The target is RNA-binding protein S4 from Actinomycetes, possibly a single domain of it.

Target sequence: MRTPQPPQDVPIREEPIRIGQFLKLAGLAEDGVHAREILEAGEVTVNGTPEHRRGAQLRRGDVVSVAGRSVRPA

Starting nanobody, numbered sequentially: QVQLVESGGGLVQAGDSLTLSCAASGRTFDLKSMGWFRQHPGKEREFVASISWRSGRTYYADSVKGRFTISRDDVKNMVYLQMNSLKPEDTAVYYCAAGWGYITPGITGFVDYWGQGTQVTVSS

Structure prediction before any mutation:
């Protein structure tokens, strides 16, 4: 129901960052197991394309979306 | 829309205990976590404690582990922060926080809702 918002920048210390770690950092997953579950279920997109693997790598500027919330490593 | 109302702050002496409460009301169905941050004079807000409604797990900043305990009443959408063995360095404004995401130590993403804050002052 929530209107999509512009991607929120989430600071990272180094790139690339694994998407599972990034989901936790951004608050979109509680822990690594939870991150894997939502990735495997197809709930996460990267730059508009579903990503299913917890080890997928993100670079600054990639847009990650879960449940209408978008975040971007910065 | 979610409203957060804190209570329980005050002035205490070092070594005392204090309990903070936070009630969430409004459209609370999809909240994933609630917790507490604090802001020391002249500093940015820092994470204190949180609890997940998904897992029931609790999380604490290192500076409060063993002294503070967070608990919840998920029927009432309330959280409590029991603060024991208070120190002058715990002096801060304490803010209730809630989110549609998970509030854990090291979070740099969303806290969707903040309360107004309650002052805790611990004198020597």
């Amino acid at each position: 129901m929530r209107t999509p918002q512009p991607p929120q920048d989430v600071p990272i210390r180094e790139e690339p960052i694994r998407i599972g770690q990034f989901l936790k950092l951004a608050g979109l997953a509680e822990d690594g197991v939870h991150a894997r579950e939502i990735l495997e279920a197809g709930e996460v997109t990267v730059n508009g394309t579903p990503e299913h693997r917890r080890g997928a790598q993100l670079r600054r500027g990639d847009v990650v979306s879960v449940a209408g919330r978008s975040v971007r490593p910065a | 829309q979610v409203q957060l109302v804190e209570s329980g702050g005050g002035l205490v002496q070092a070594g005392d205990s204090l309990t903070l409460s936070c009630a969430a009301s409004g459209r609370t169905f999809d909240l994933k976590s609630m917790g507490w941050f604090r802001q020391h004079p002249g500093k940015e807000r820092e994470f204190v404690a949180s609890i997940s409604w998904r897992s029931g797990r609790t999380y604490y900043a290192d500076s409060v582990k063993g002294r503070f305990t967070i608990s919840r009443d998920d029927v009432k959408n309330m959280v409590y922060l029991q603060m024991n063995s208070l120190k002058p360095e715990d002096t801060a404004v304490y803010y209730c926080a809630a989110g549609w995401g998970y509030i854990t130590p090291g979070i740099t993403g969303f806290v969707d809702y903040w309360g107004q804050g309650t002052q805790v002052t611990v004198s020597s």

Every structure and binding outcome here comes from computation, not from experiment.

Problem: What follows from changing the binder's S to K at position 52 (CDR2) and F to L at position 110 (CDR3)?

Solution: The pair is predicted to impair binding severely. S52 hydrogen-bonds to target E30, and F110 rests against target Q8, R69 and V71. The candidate has no reliable pose, but lysine may be too long for serine's place, and leucine offers no flat ring.

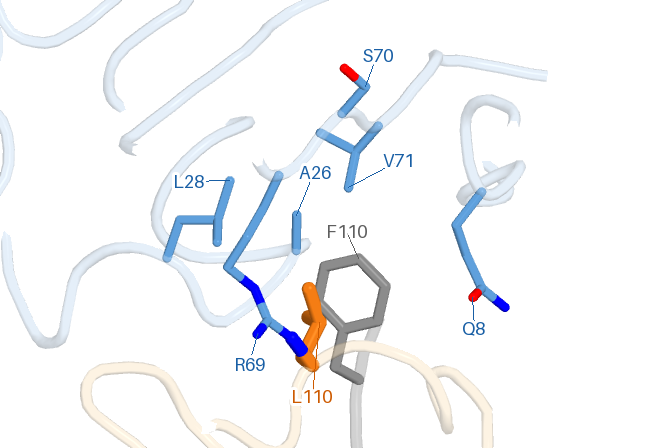
F to L at position 110 near target Q8, R69 and V71, with the old side chain gray, the new orange and the target blue. Throughout, dashed lines are the polar contacts of just the one model drawn; the description keeps to bonds found in a majority of the models.

Problem: What about G to D at position 101 and G to P at position 106, both in CDR3?

Solution: Computed binding goes down. The glycines only graze target G27 and L25, respectively. With the new placement uncertain, one possibility is that proline restricts the loop's shape.

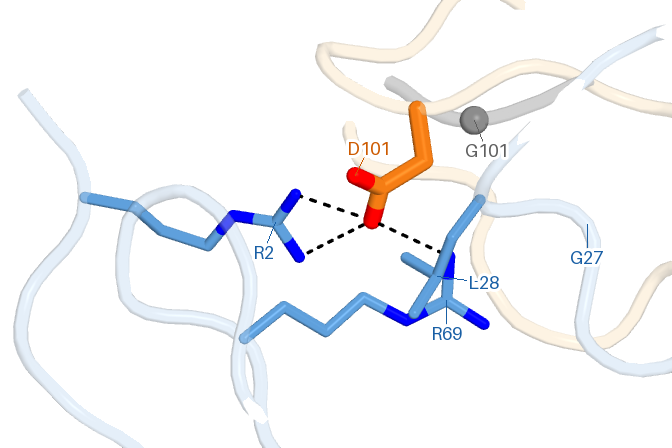
G to D at position 101, with target R2, G27, L28 and R69.

Problem: How do S to Y at position 55 (CDR2) and Y to D at position 102 (CDR3) fare?

Solution: The modelled interaction gets much weaker, with no dependable pose. S55 hydrogen-bonds to target E30. Y102 lies along target G27 through E30 and helical H34, and forms a backbone hydrogen bond with G27. Aspartate would replace that broad ring with a negative charge near an acidic residue.

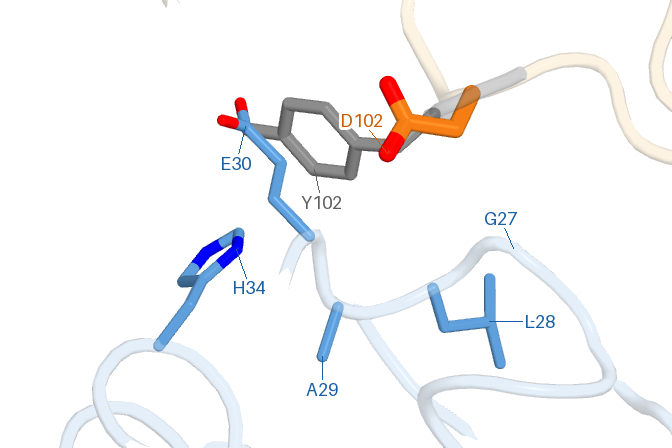
Y to D at position 102, with target G27 through E30 and H34.

Problem: Suppose S to Y at position 55 comes with F to M at position 110?

Solution: This is predicted to impair binding. The model cannot place the candidate confidently, though tyrosine may crowd target E30, and flexible methionine may fit target Q8, R69 and V71 less well than a ring.

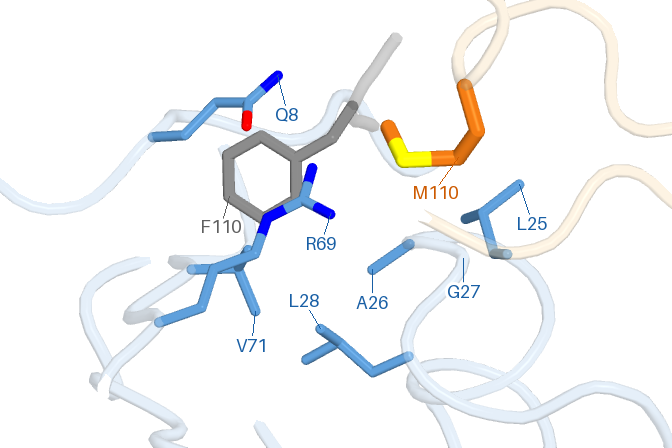
F to M at position 110, with target Q8, R69 and V71.

Problem: What comes of S to N at position 52 and Y to K at position 102?

Solution: Computed binding drops sharply, and no clear pose emerges. Both residues could in principle bond with target E30, but that may not replace serine's compact fit and tyrosine's broad packing.

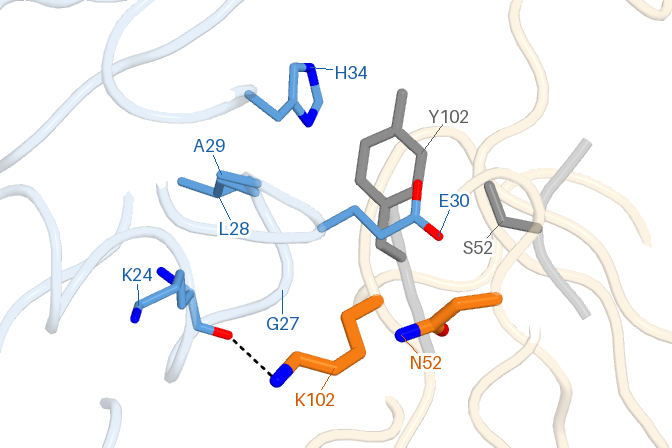
Y to K at position 102 and S to N at position 52, near target G27, E30 and H34.

Problem: In CDR3, what do G to Q at position 101 and I to Y at position 107 do?

Solution: They are predicted to improve binding, and this becomes the best design so far. G101 and I107 only brushed the target, whereas Q101 packs against target G27 and Y107 against A26 and G27. The larger side chains plausibly fill unused space. Binder R54 gains a salt bridge to target E37 but loses packing with E30, and binder F110 leaves target V71.

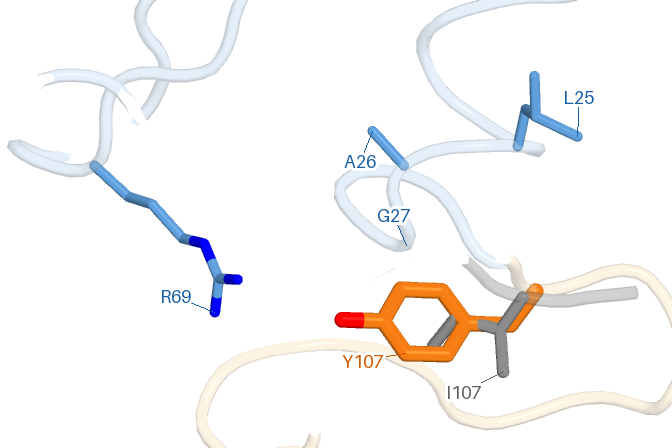
I to Y at position 107, with target L25, A26, G27 and R69.

Problem: Building on that design, what about G to V at position 109 (CDR3) and F to L at position 110?

Solution: The modelled interaction gets weaker. G109 skims target L25, and F110 leans on target Q8. Losing the ring may matter, but the candidate's pose is too uncertain to separate the substitutions.

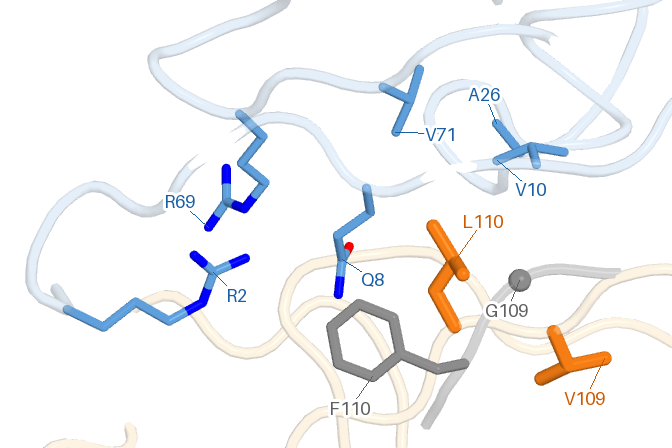
F to L at position 110 and G to V at position 109, near target Q8, V10 and A26.

Problem: How does CDR3 respond to W to R at position 100 and Y to I at position 107?

Solution: Computed binding goes down, without a trustworthy pose. W100 packs against target R2, which an arginine might repel. Restoring isoleucine also removes the ring covering target A26 and G27.

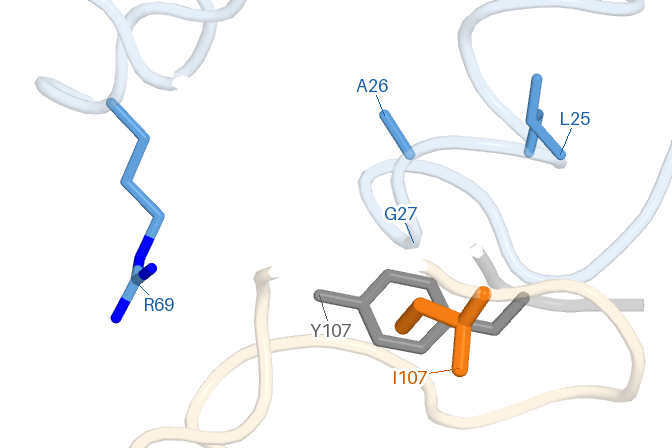
Y to I at position 107, with target L25, A26, G27 and R69.

Problem: What happens with Y to V at position 102 and T to L at position 108 (CDR3)?

Solution: A large loss of binding is predicted, with the pose unresolved. Valine probably cannot span target G27 through H34 as tyrosine does. T108 packs against target L25 and shares a backbone hydrogen bond with it, which bulkier leucine might disturb.

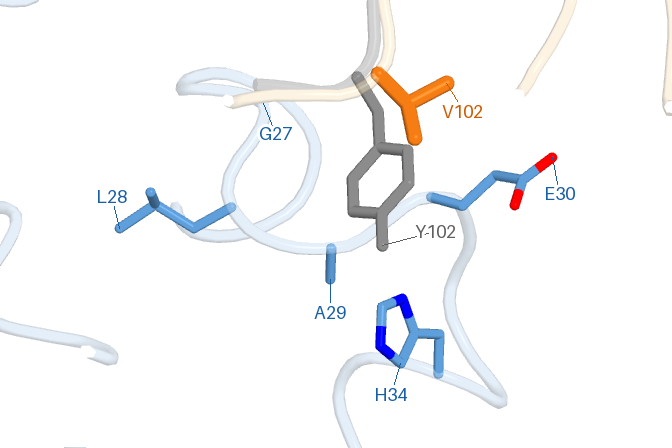
Y to V at position 102, laid onto the earlier pose, with target G27 through E30 and H34.

Problem: What results from D to S at position 30 (CDR1) and G to V at position 109?

Solution: The modelled interaction gets much stronger, making this the best design so far. D30 and G109 only grazed target R2 and L25, respectively, and neither replacement makes steady contact, so the effect seems indirect. The pose shifts: binder Q101 gains hydrogen bonds to target Q8 and the A26 backbone, plus packing against L28. Binder Y59 loses its bond and packing with target E30, and W100 leaves target R2. V109 also appeared in a weaker candidate, so it cannot be credited alone.

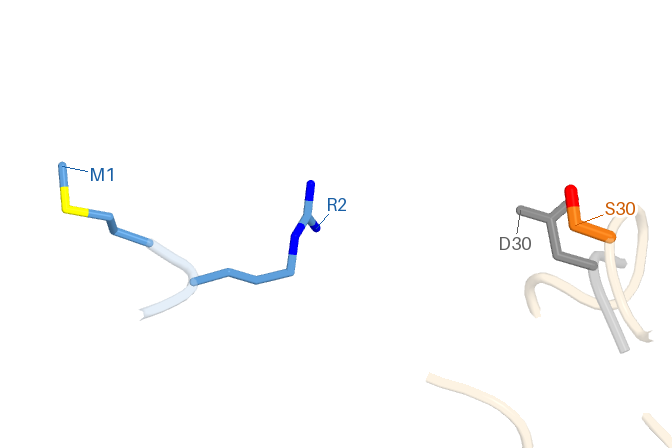
D to S at position 30, with target M1 and R2.

Problem: From this new base, what do Y to I at position 107 and F to P at position 110 bring?

Solution: Computed binding falls steeply. Y107 now covers helical K24 and L25 of the target, while isoleucine packs against G27 instead. F110 lies against target strand residues Q8 and V10, but proline hardly reaches Q8. Binder Q101 loses its bond to target A26 and packing with L28. New packing by binder V109 on target V10 and A26, and by R54 on E30, apparently cannot compensate.

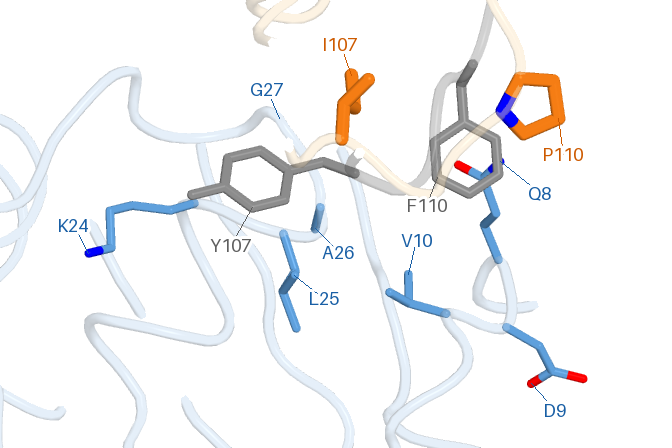
F to P at position 110 and Y to I at position 107, near target Q8, V10, K24 and L25.

Problem: What about R to N at position 54 (CDR2) and T to W at position 108?

Solution: These are predicted to impair binding greatly, and no convincing pose remains. R54 forms salt bridges with target E30 and E37 and lies against H34; asparagine lacks its charge and reach. Tryptophan might also strain the backbone bond to target L25.

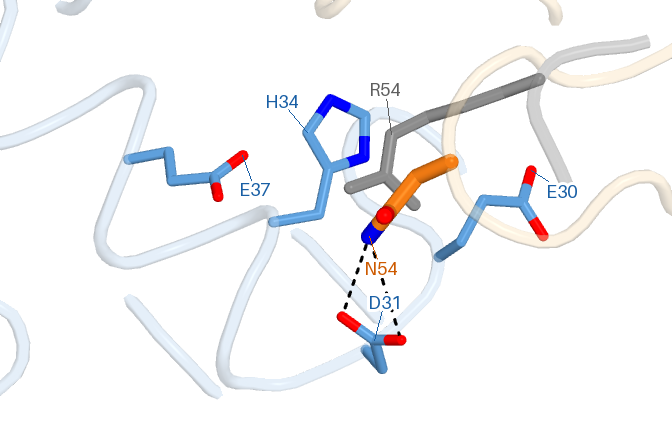
R to N at position 54, with target E30, D31, H34 and E37.

Problem: How do Y to H at position 59 (CDR2) and W to N at position 100 compare?

Solution: The modelled interaction gets far weaker. Y59 only skims target E30, whereas W100 now packs against target R69. Aromatic rings suit arginine's flat charged group, so losing tryptophan is the likelier cause, though the pose is uncertain.

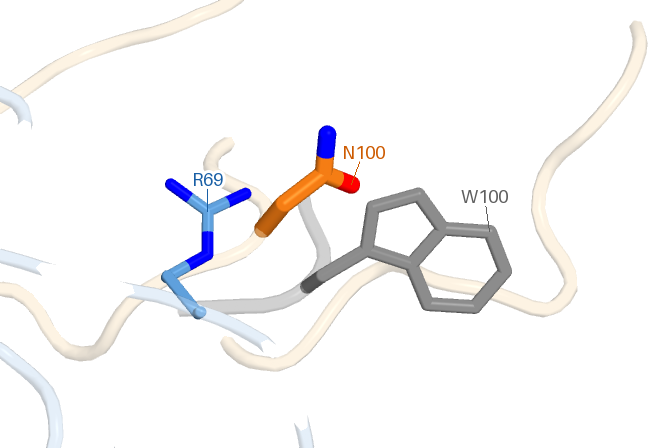
W to N at position 100, with target R69.

Problem: What follows from R to Y at position 54 and T to S at position 108?

Solution: Computed binding goes down a long way. Y54 packs against target E30 and H34 and hydrogen-bonds to E37, but the salt bridges vanish, suggesting that charge matters here. S108 keeps the backbone bond to target L25. Binder Y59 regains its bond to target E30, while Q101 loses its bond to target Q8 and Y102 its packing on G27.

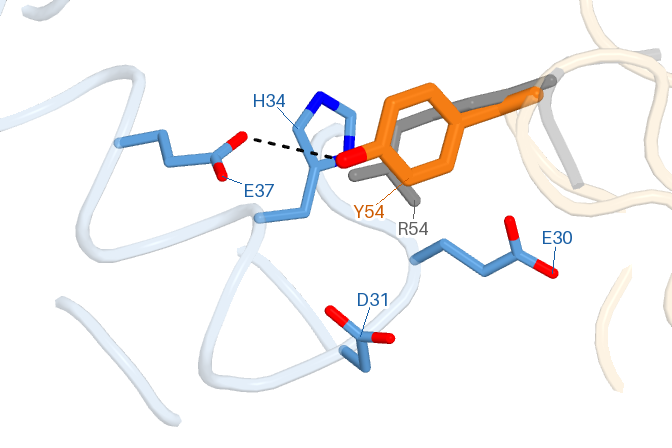
R to Y at position 54, with target E30, D31, H34 and E37.

Problem: And R to W at position 54 with F to V at position 110?

Solution: Predicted binding is heavily impaired, and the placement is unclear. Tryptophan cannot form salt bridges with target E30 and E37, and valine probably covers less of target Q8 and V10.

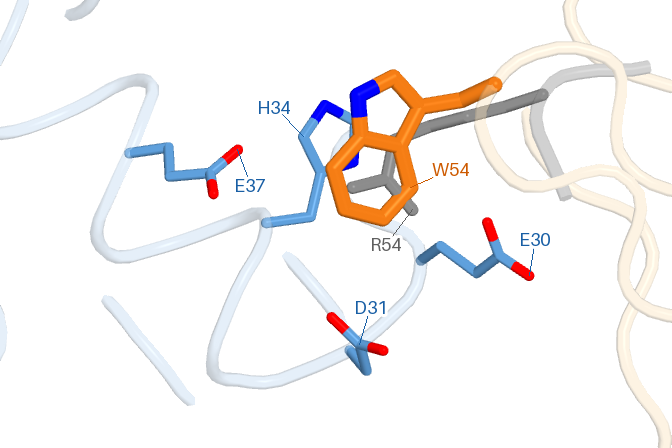
R to W at position 54, with target E30, D31, H34 and E37.

Problem: What do Y to G at position 107 and F to L at position 110 do?

Solution: The modelled interaction weakens greatly, with no settled pose. The pair removes the rings lying against target K24 and L25 and against Q8 and V10, likely leaving CDR3 with too little grip.

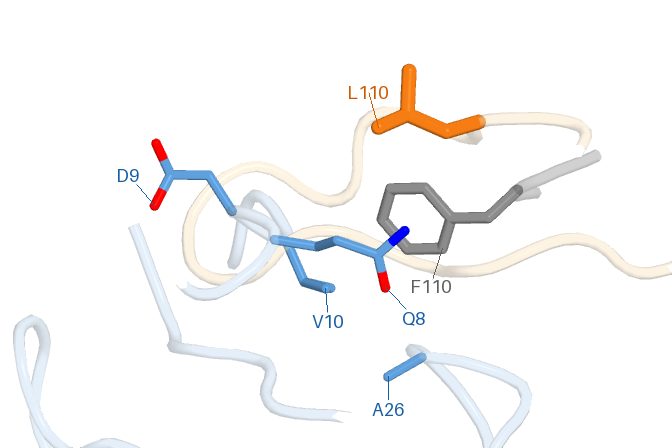
F to L at position 110, laid onto the earlier pose, with target Q8, D9, V10 and A26.

The best design overall carries D to S at position 30, G to Q at position 101, I to Y at position 107 and G to V at position 109. It is predicted to bind far better than the start, with a moderately confident interface.

Final sequence: QVQLVESGGGLVQAGDSLTLSCAASGRTFSLKSMGWFRQHPGKEREFVASISWRSGRTYYADSVKGRFTISRDDVKNMVYLQMNSLKPEDTAVYYCAAGWQYITPGYTVFVDYWGQGTQVTVSS

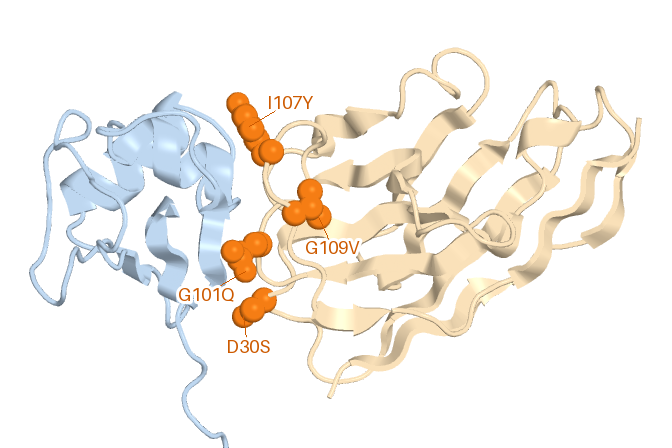
The final complex, with the target pale blue, the binder pale orange and changed side chains as orange spheres.

The predictions favor a CDR2 that complements the target's acidic patch: small hydroxyl side chains at binder positions 52 and 55 for E30, and arginines at 54 for E30 and E37 and at 57 for D31. In CDR3 they favor aromatic rings, with W100 on target R69, Y102 along the G27 loop and H34, Y107 on K24 and L25, and F110 on Q8 and V10. Binder Q101 adds hydrogen bonds, T108 bonds to the target L25 backbone, and D112 pairs with target R69. Binder S30 and V109 are favored together despite lacking steady contacts.

The predictions argue against replacing those rings, removing the charge at position 54, or enlarging serines 52 and 55. Because substitutions always come in pairs, each preference for a single position remains an inference.